# A nanobody against a bacterial PqqD family protein

Target, a bacterial PqqD family protein: MALKKGNKENFLDYVPKHNDLYPYEKKENGRIEVRVHNRGLFFRLTQILLKKPKYSYIELDEFGSFVWEQIDGTRDVYEIGKQVKRQFGEKAEPLYERLSQYIKILRRNSFIVYMNKK

Starting nanobody, numbered sequentially along the chain: QVQLQESGGGLVQPGGSLRLSCTASESILTLSSMGWYRQISGKERELVARITIGDGRTDYSDSVKGRFTITRDNTKNTVYLQMNSLKRGDTAVYYCNAKRKIKIGTLNIWGQGTQVTVSS

Folding the sequences together gives this model.
């Protein structure tokens, strides 16, 4: 929490936004399911030739689903963390370590972009 | 990317039996579960049977308990659904499903579906 203050490159100042290339829905069990093309790419040759399903689905767990819903392109990671703490209480700890790791994984999979970073 | 190939569907009389197969394109030992869902016309897709790969635990919907059995053959990367005492209400498209845990969540992989029709 108090490692660095006022640094513009602090990850908690990043503002994530969903990547529109990956539609999602909220399932009846309250979890977010993200749709991806099979093979995780925009290439669909085998779906056309072999008539295989075009999409696979990634169901986020309870924590990830809530985080996903807080991502709106205006909240930074610090603000998202406050919502996560309010929702999960002590179950969220260690809060910003878990949250930051999760958001970085979403970015690595291209499910989000950062509005104020690369 | 794991791909699933289903087979074994068809037309059968009430009280009859069918065996569905679902073969994965790579080792099923890397999956968290495999199983079968069905979509009865006009209804949402529902769980029929699932096997947890790590410990072999099986789960069945109440509507099929005692009649259907899910098994696996790790050497053939295949799960089977033995369907006995079939009823007209079992008519549906049966979909193979595989789940893989990944860092972001659970990847759901679906087959193309196979029709099972129970009719005299």
């Amino acid at each position: 929490m108090a490692l660095k203050k006022g640094n513009k490159e602090n990850f908690l100042d990043y503002v994530p936004k969903h990547n529109d290339l990956y539609p999602y829905e909220k399932k009846e069990n309250g979890r977010i399911e993200v749709r991806v093309h099979n093979r995780g790419l925009f290439f669909r040759l085998t779906q056309i030739l072999l008539k295989k399903p075009k999409y696979s689905y990634i169901e986020l767990d309870e924590f990830g689903s809530f985080v996903w819903e807080q991502i709106d392109g205006t909240r930074d990671v610090y603000e998202i963390g406050k919502q996560v703490k309010r929702q999960f209480g002590e179950k969220a700890e260690p809060l910003y370590e878990r949250l930051s790791q999760y958001i970085k994984i979403l970015r690595r999979n291209s499910f989000i972009v950062y509005m104020n970073k690369k | 990317q794991v791909q699933l190939q289903e087979s074994g569907g068809g037309l059968v009389q009430p009280g009859g039996s069918l065996r569905l197969s679902c073969t994965a394109s790579e080792s099923i030992l890397t999956l968290s579960s495999m199983g079968w869902y069905r979509q009865i016309s006009g209804k949402e897709r529902e769980l029929v049977a699932r096997i947890t790969i790590g410990d072999g635990r099986t789960d069945y919907s109440d509507s099929v308990k005692g009649r259907f059995t899910i098994t696996r053959d790790n050497t053939k990367n295949t799960v089977y659904l033995q369907m006995n005492s079939l009823k007209r209400g079992d008519t549906a498209v049966y979909y193979c499903n595989a789940k893989r845990k990944i860092k972001i969540g659970t990847l759901n992989i679906w087959g193309q579906g196979t029709q099972v029709t129970v009719s005299s």

All structures and binding effects described here were computed, and none were measured.

## CDR3 against the target's helix and strand

Benchmarked against the starting design, Lys103Gln/Ile104Leu ranked lower for predicted binding. Both positions lie in the binder's CDR3 loop. Ile104 had nestled among target Ile58, Tyr102, Ile105, Leu106 and Phe111, a hydrophobic pocket between a strand and a helix, while Lys103 rested on Ile105. The candidate docked differently, with Leu104 against target Phe63, Arg98 and Tyr102, and Gln103 against Gln101. Leaving the pocket probably outweighed any relief of the repulsion between Lys103 and target Arg108.

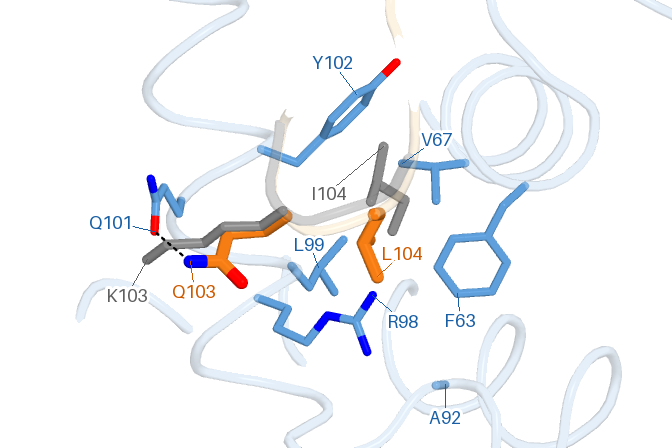
Lys103Gln/Ile104Leu near target Phe63, Arg98, Gln101 and Tyr102, with the old binder overlaid on the new pose (old side chains gray, new ones orange, target residues blue). Throughout, dashed lines are the polar contacts of just the one model drawn; the text goes by what most predictions agree on, which may be fewer bonds.

For Leu107Ile, the prediction was that binding fell sharply. Binder Leu107 had only grazed target Ser56, Tyr57 and Ile58, yet isoleucine left the model without a reliable placement for the nanobody. Such light contacts did not explain so large a loss.

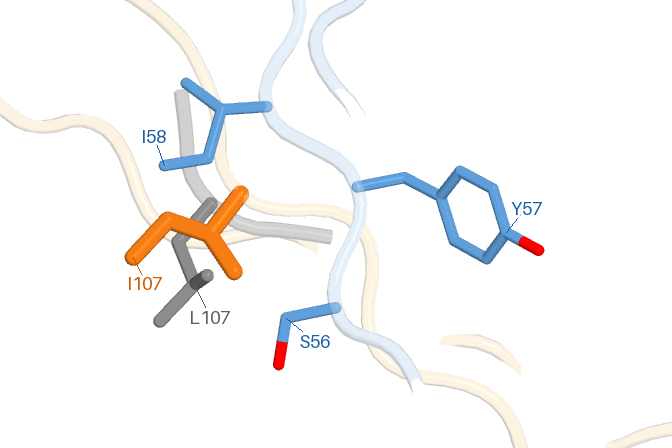
Leu107Ile beside target Ser56, Tyr57 and Ile58.

Gly105Trp/Thr106His had essentially no effect on predicted binding. Binder Gly105 had brushed target Ile58 and Glu59, and Thr106 had paired with Glu59 through a backbone hydrogen bond. In a new pose, Trp105 lay against target Tyr102 and His106 formed a backbone hydrogen bond to Asp61. These contacts may have offset those lost, but the starting sequence remained the working design.

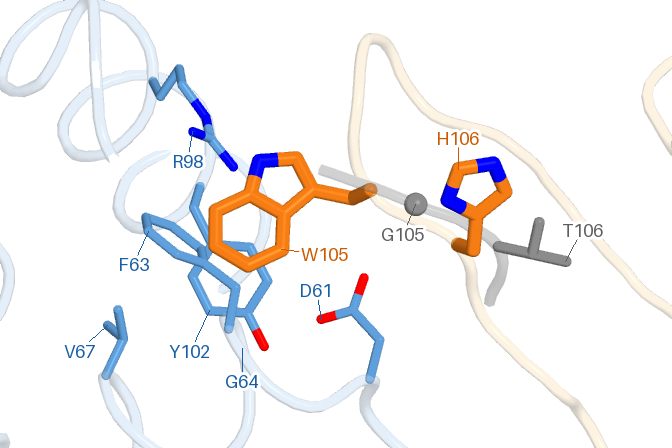
Gly105Trp/Thr106His near target Asp61, Phe63 and Tyr102, with the old binder overlaid on the new pose.

Ile102Leu/Leu107Val behaved in the model as a binder roughly equivalent to the working design. Binder position 102 lost its contact with target Ile58, Val107 picked one up, and Ile104 additionally reached target Asn109. The hydrophobic cover on Ile58 seemed simply to change hands. Since valine, like isoleucine, branches next to the backbone, branching alone was an unlikely explanation for the Leu107Ile result.

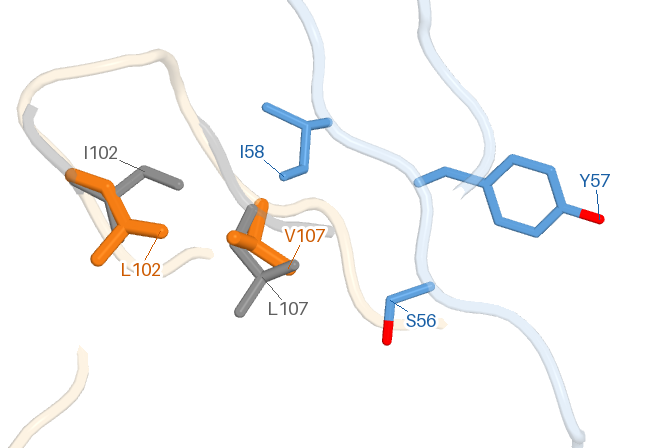
Ile102Leu/Leu107Val beside target Ser56, Tyr57 and Ile58.

## Backbone pairing along the strand

Against the working design, Leu107Gly/Asn108Pro lost heavily on predicted affinity. Binder Asn108 had been hydrogen-bonded to target Tyr57, backbone to backbone, and the candidate yielded no dependable pose. Proline lacks a backbone NH and glycine adds flexibility, so either mutation could have undermined the pairing with the target strand.

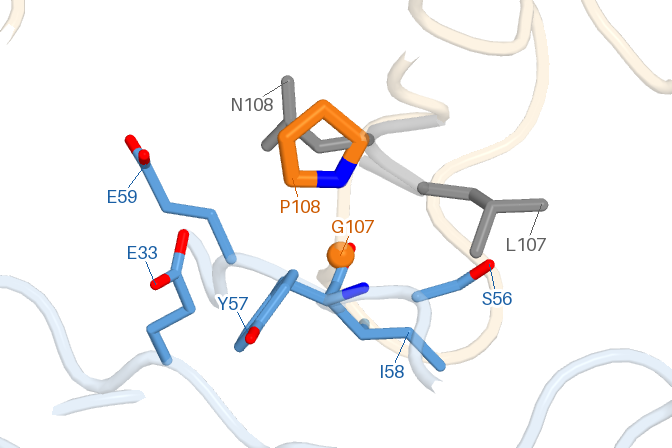
Leu107Gly/Asn108Pro overlaid on the earlier pose, beside target Glu33 and Ser56 through Glu59.

With Gly105Pro, the nanobody was expected to bind less avidly. Glycine had sat lightly by target Ile58 and Glu59, whereas proline met Phe63 and Tyr102 in a different pose. Its ring restricts the backbone and may have ruled out the loop shape that glycine allowed.

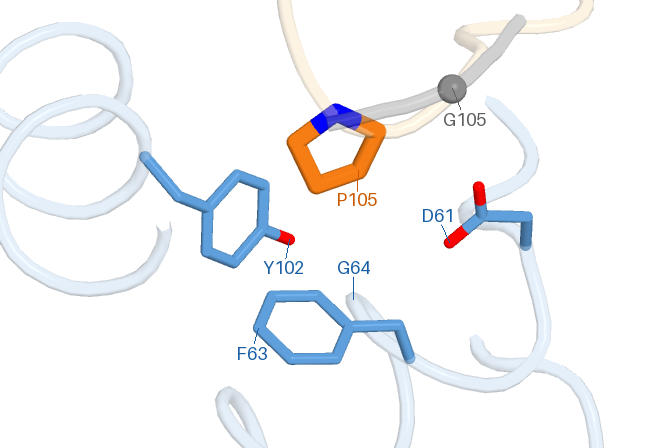
Gly105Pro near target Asp61, Phe63 and Tyr102, with the old binder overlaid on the new pose.

Compared with the working design, Arg100Lys/Leu107Lys ranked about equally for predicted binding. Binder position 100 made no lasting contact with either side chain. Lys107 leaned on target Ile58, presumably through its hydrocarbon stem, and binder Ile104 again reached target Asn109. Position 107 could therefore carry a charge, at least in this pairing.

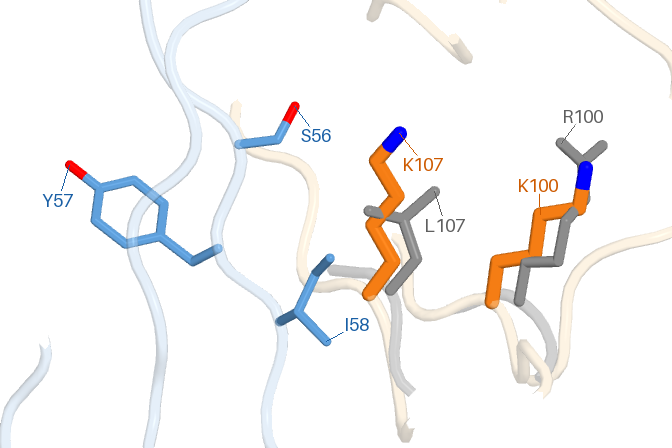
Arg100Lys/Leu107Lys beside target Ser56, Tyr57 and Ile58.

The computed call for Gly105Met/Leu107Arg was a steep drop in binding. Both original binder residues had only skimmed the target strand, and their larger replacements gave no trustworthy pose. Bulk alone was a poor explanation, since Trp105 and Lys107 had each appeared in candidates that held level, and the cause remained unclear.

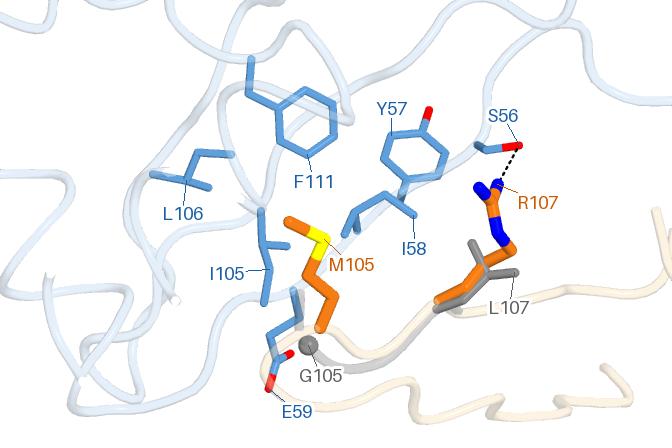
Gly105Met/Leu107Arg near target Ser56 through Glu59, Ile105, Leu106 and Phe111.

## The pocket and its flanking positions

Ile104Thr/Thr106Val weakened predicted binding. The pose changed: binder Thr104 sat against target Gln101, outside the pocket, and Val106 merely grazed Asp61 where threonine had paired with Glu59. A smaller, polar side chain at 104 plausibly suited the hydrophobic pocket poorly, although the two mutations were not separated.

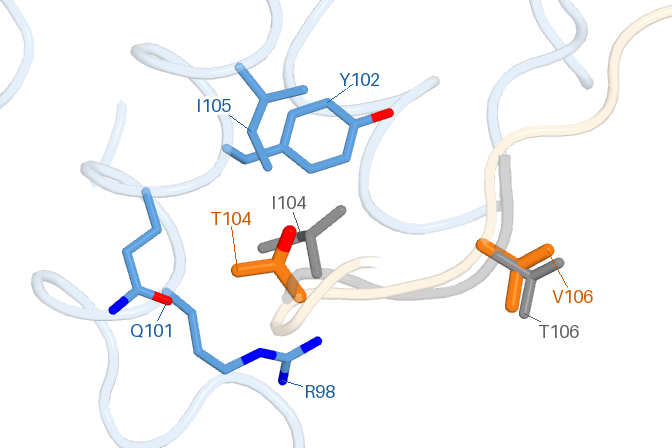
Ile104Thr/Thr106Val near target Arg98, Gln101, Tyr102 and Ile105, with the old binder overlaid on the new pose.

Ile102Val/Thr106Ser was modelled as a compromised binder. Each mutation removed just one methyl group, yet the nanobody docked differently. Val102 no longer held target Ile58, and Ser106 traded the Glu59 pairing for a backbone hydrogen bond to Asp61. The original pose may have been only marginally preferred, so that small trims could displace it.

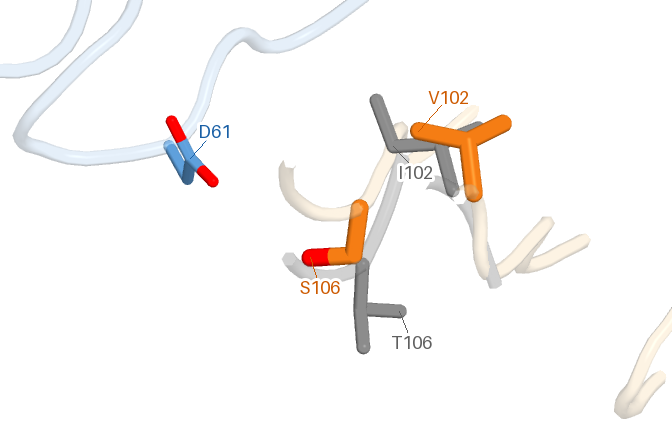
Ile102Val/Thr106Ser near target Asp61, with the old binder overlaid on the new pose.

## The strand's side chains

Gly105Ser/Asn108Ile roughly tied with the working design on predicted affinity. Binder Ser105, in place of the lightly touching glycine, hydrogen-bonded to target Asp61 and contacted Tyr102. Ile108 lay against target Glu59 and paired with its backbone instead of Tyr57's. The loop had apparently slid along the strand into a comparable arrangement, and the working design was unchanged.

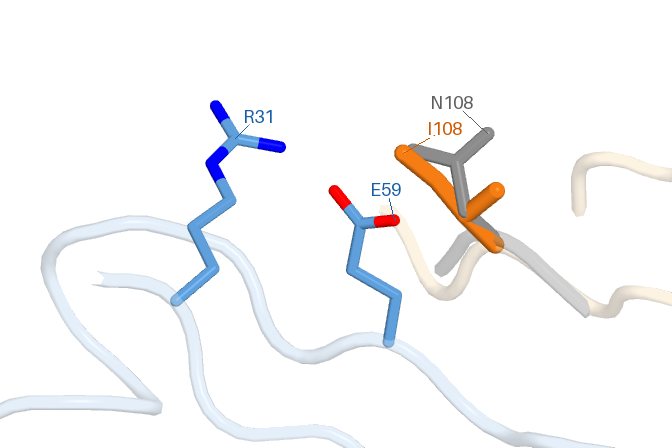
The Asn108Ile mutation of Gly105Ser/Asn108Ile near target Arg31 and Glu59, with the old binder overlaid on the new pose.

With Asn108Lys, the nanobody was predicted to bind far more avidly. Asparagine had contributed only its backbone bond to target Tyr57. Lysine kept that bond, laid its side chain along Tyr57 and Glu59, and formed salt bridges with Glu33 and Glu59. A long, positive side chain suited these acidic residues on neighboring strands and likely secured the existing alignment. As the sole mutation it accounted for the gain, and this candidate became the working design.

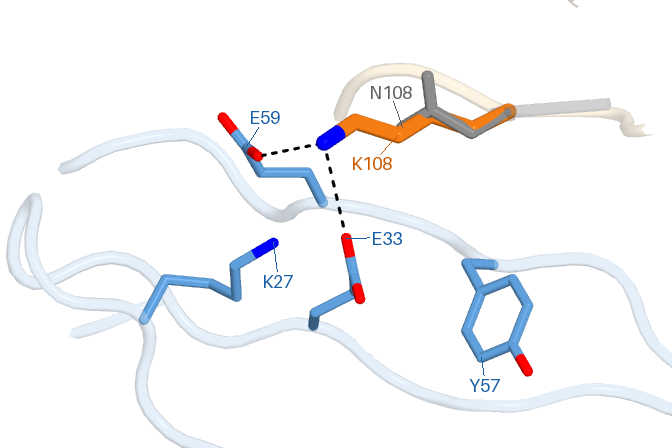
Asn108Lys among target Lys27, Glu33, Tyr57 and Glu59.

## The helix face and the ends of the strand

Benchmarked against this new working design, Lys103Phe/Leu107Ile ranked far lower for predicted binding. Binder Phe103 extended lysine's contact with target Ile105 to Gln101 and Tyr102. Position 107 touched target Ile58 both before and after, but binder Ile104 lost its own contact with that residue. The wider helix contact may have come with poorer seating in the pocket. Leu107Ile was the likelier culprit, given its earlier showing alone.

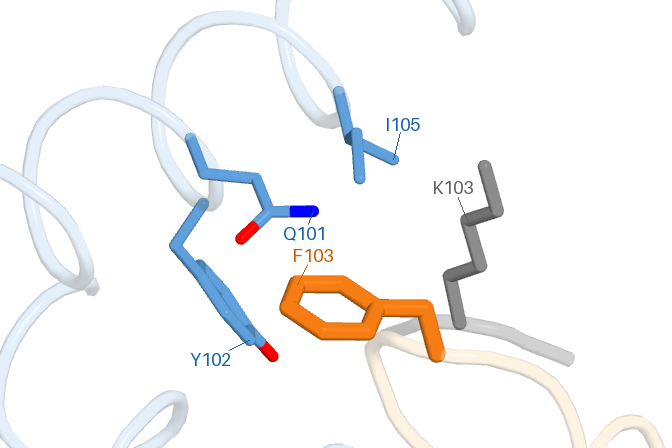
The Lys103Phe mutation of Lys103Phe/Leu107Ile beside target Gln101, Tyr102 and Ile105.

For Ile104Leu/Ile109Asp, the prediction was that binding rose, and this became the working design. Binder Leu104 gave up isoleucine's contacts with target Ile58 and Leu60, kept Tyr102, Ile105, Leu106 and Phe111, and added a backbone pairing with Asp61. Asp109 hydrogen-bonded to target Ser56, a polar neighbor that isoleucine had hardly reached. The binder's framework Gln1 also gained contact with Ser56 and a hydrogen bond to the His37 backbone. Better anchoring at both ends of the strand could explain the gain. Leu104 had earlier left the pocket, so its fit evidently depended on the surrounding sequence.

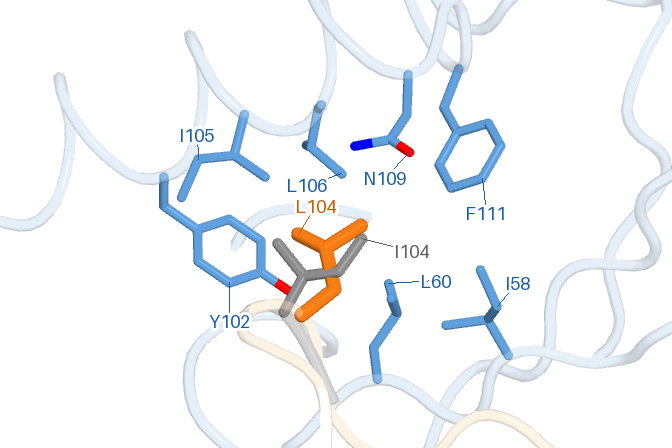
The Ile104Leu mutation of Ile104Leu/Ile109Asp among target Ile58, Leu60, Tyr102, Ile105, Leu106 and Phe111.

Lys103Pro/Thr106Arg left predicted binding essentially unchanged and was not kept. Binder Pro103 only brushed target Asp61, Tyr102 and Ile105, loosening lysine's hold on Ile105. Arg106 preserved the backbone bond to target Glu59, an interaction that does not require a particular side chain. Binder Lys108 also no longer sat close to the like-charged target Lys27, which may have offset the lighter helix contact.

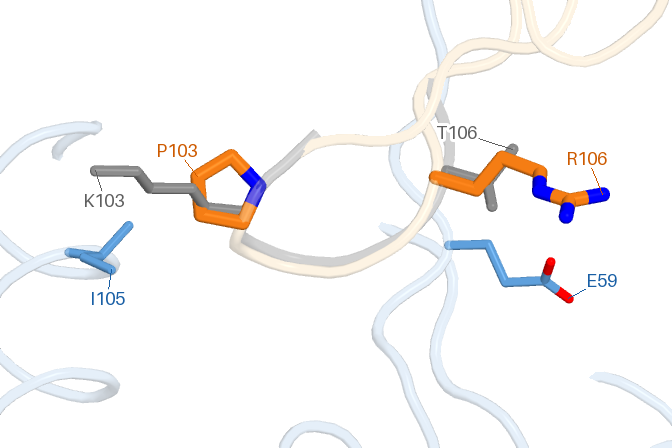
Lys103Pro/Thr106Arg beside target Glu59 and Ile105.

Lys103Tyr/Leu104Ile behaved, by computation, much like the working design and was not kept either. Binder Tyr103 retained target Ile105 and added packing and a hydrogen bond with Gln101. Ile104 regained target Ile58 and Leu60, lost Leu106 and kept the Asp61 backbone pairing. Either isomer thus fitted the pocket here. This hinted that Asp109 mattered to the earlier gain, though it was never tried alone.

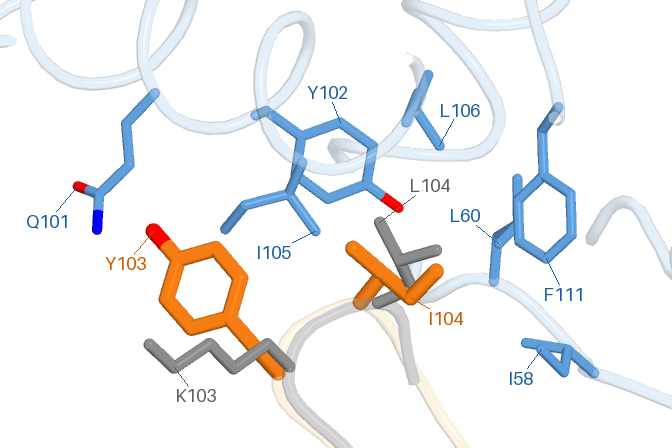
Lys103Tyr/Leu104Ile among target Ile58, Leu60, Gln101, Tyr102, Ile105 and Phe111.

## What the target asks of a binder

The best design was Ile104Leu/Asn108Lys/Ile109Asp, with a confidently modelled interface and far better predicted binding than the start.

Its sequence: QVQLQESGGGLVQPGGSLRLSCTASESILTLSSMGWYRQISGKERELVARITIGDGRTDYSDSVKGRFTITRDNTKNTVYLQMNSLKRGDTAVYYCNAKRKIKLGTLKDWGQGTQVTVSS

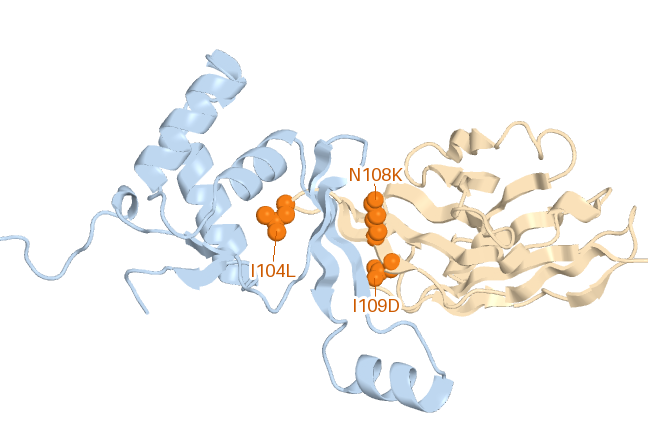
The final complex, with the target pale blue, the binder pale orange and the side chains of Ile104Leu/Asn108Lys/Ile109Asp as orange spheres.

The predictions favored a CDR3 running along the target strand, with the backbones of binder positions 104, 106 and 108 paired to target Asp61, Glu59 and Tyr57. The clearest side-chain preference was lysine at 108, reaching target Glu33 and Glu59. Position 104 favored leucine or isoleucine in the pocket lined by target Tyr102, Ile105, Leu106 and Phe111. Aspartate at 109 supplied a polar partner for target Ser56. Binder Ile102 and Leu107 covered target Ile58, while framework Gln1 met Ser56 and Trp110 met Tyr57.

Positions 103 and 106 accepted quite different side chains once Lys108 and Asp109 were present, without predicted benefit. Glycine was the safest choice at 105, since every candidate replacing it changed or lost the pose. The predictions argued against isoleucine at 107 and proline at 105, each unfavorable alone. Less certainly, because they came only in pairs, they also argued against threonine at 104, proline at 108, glycine or arginine at 107, and shortening positions 102 and 106 together.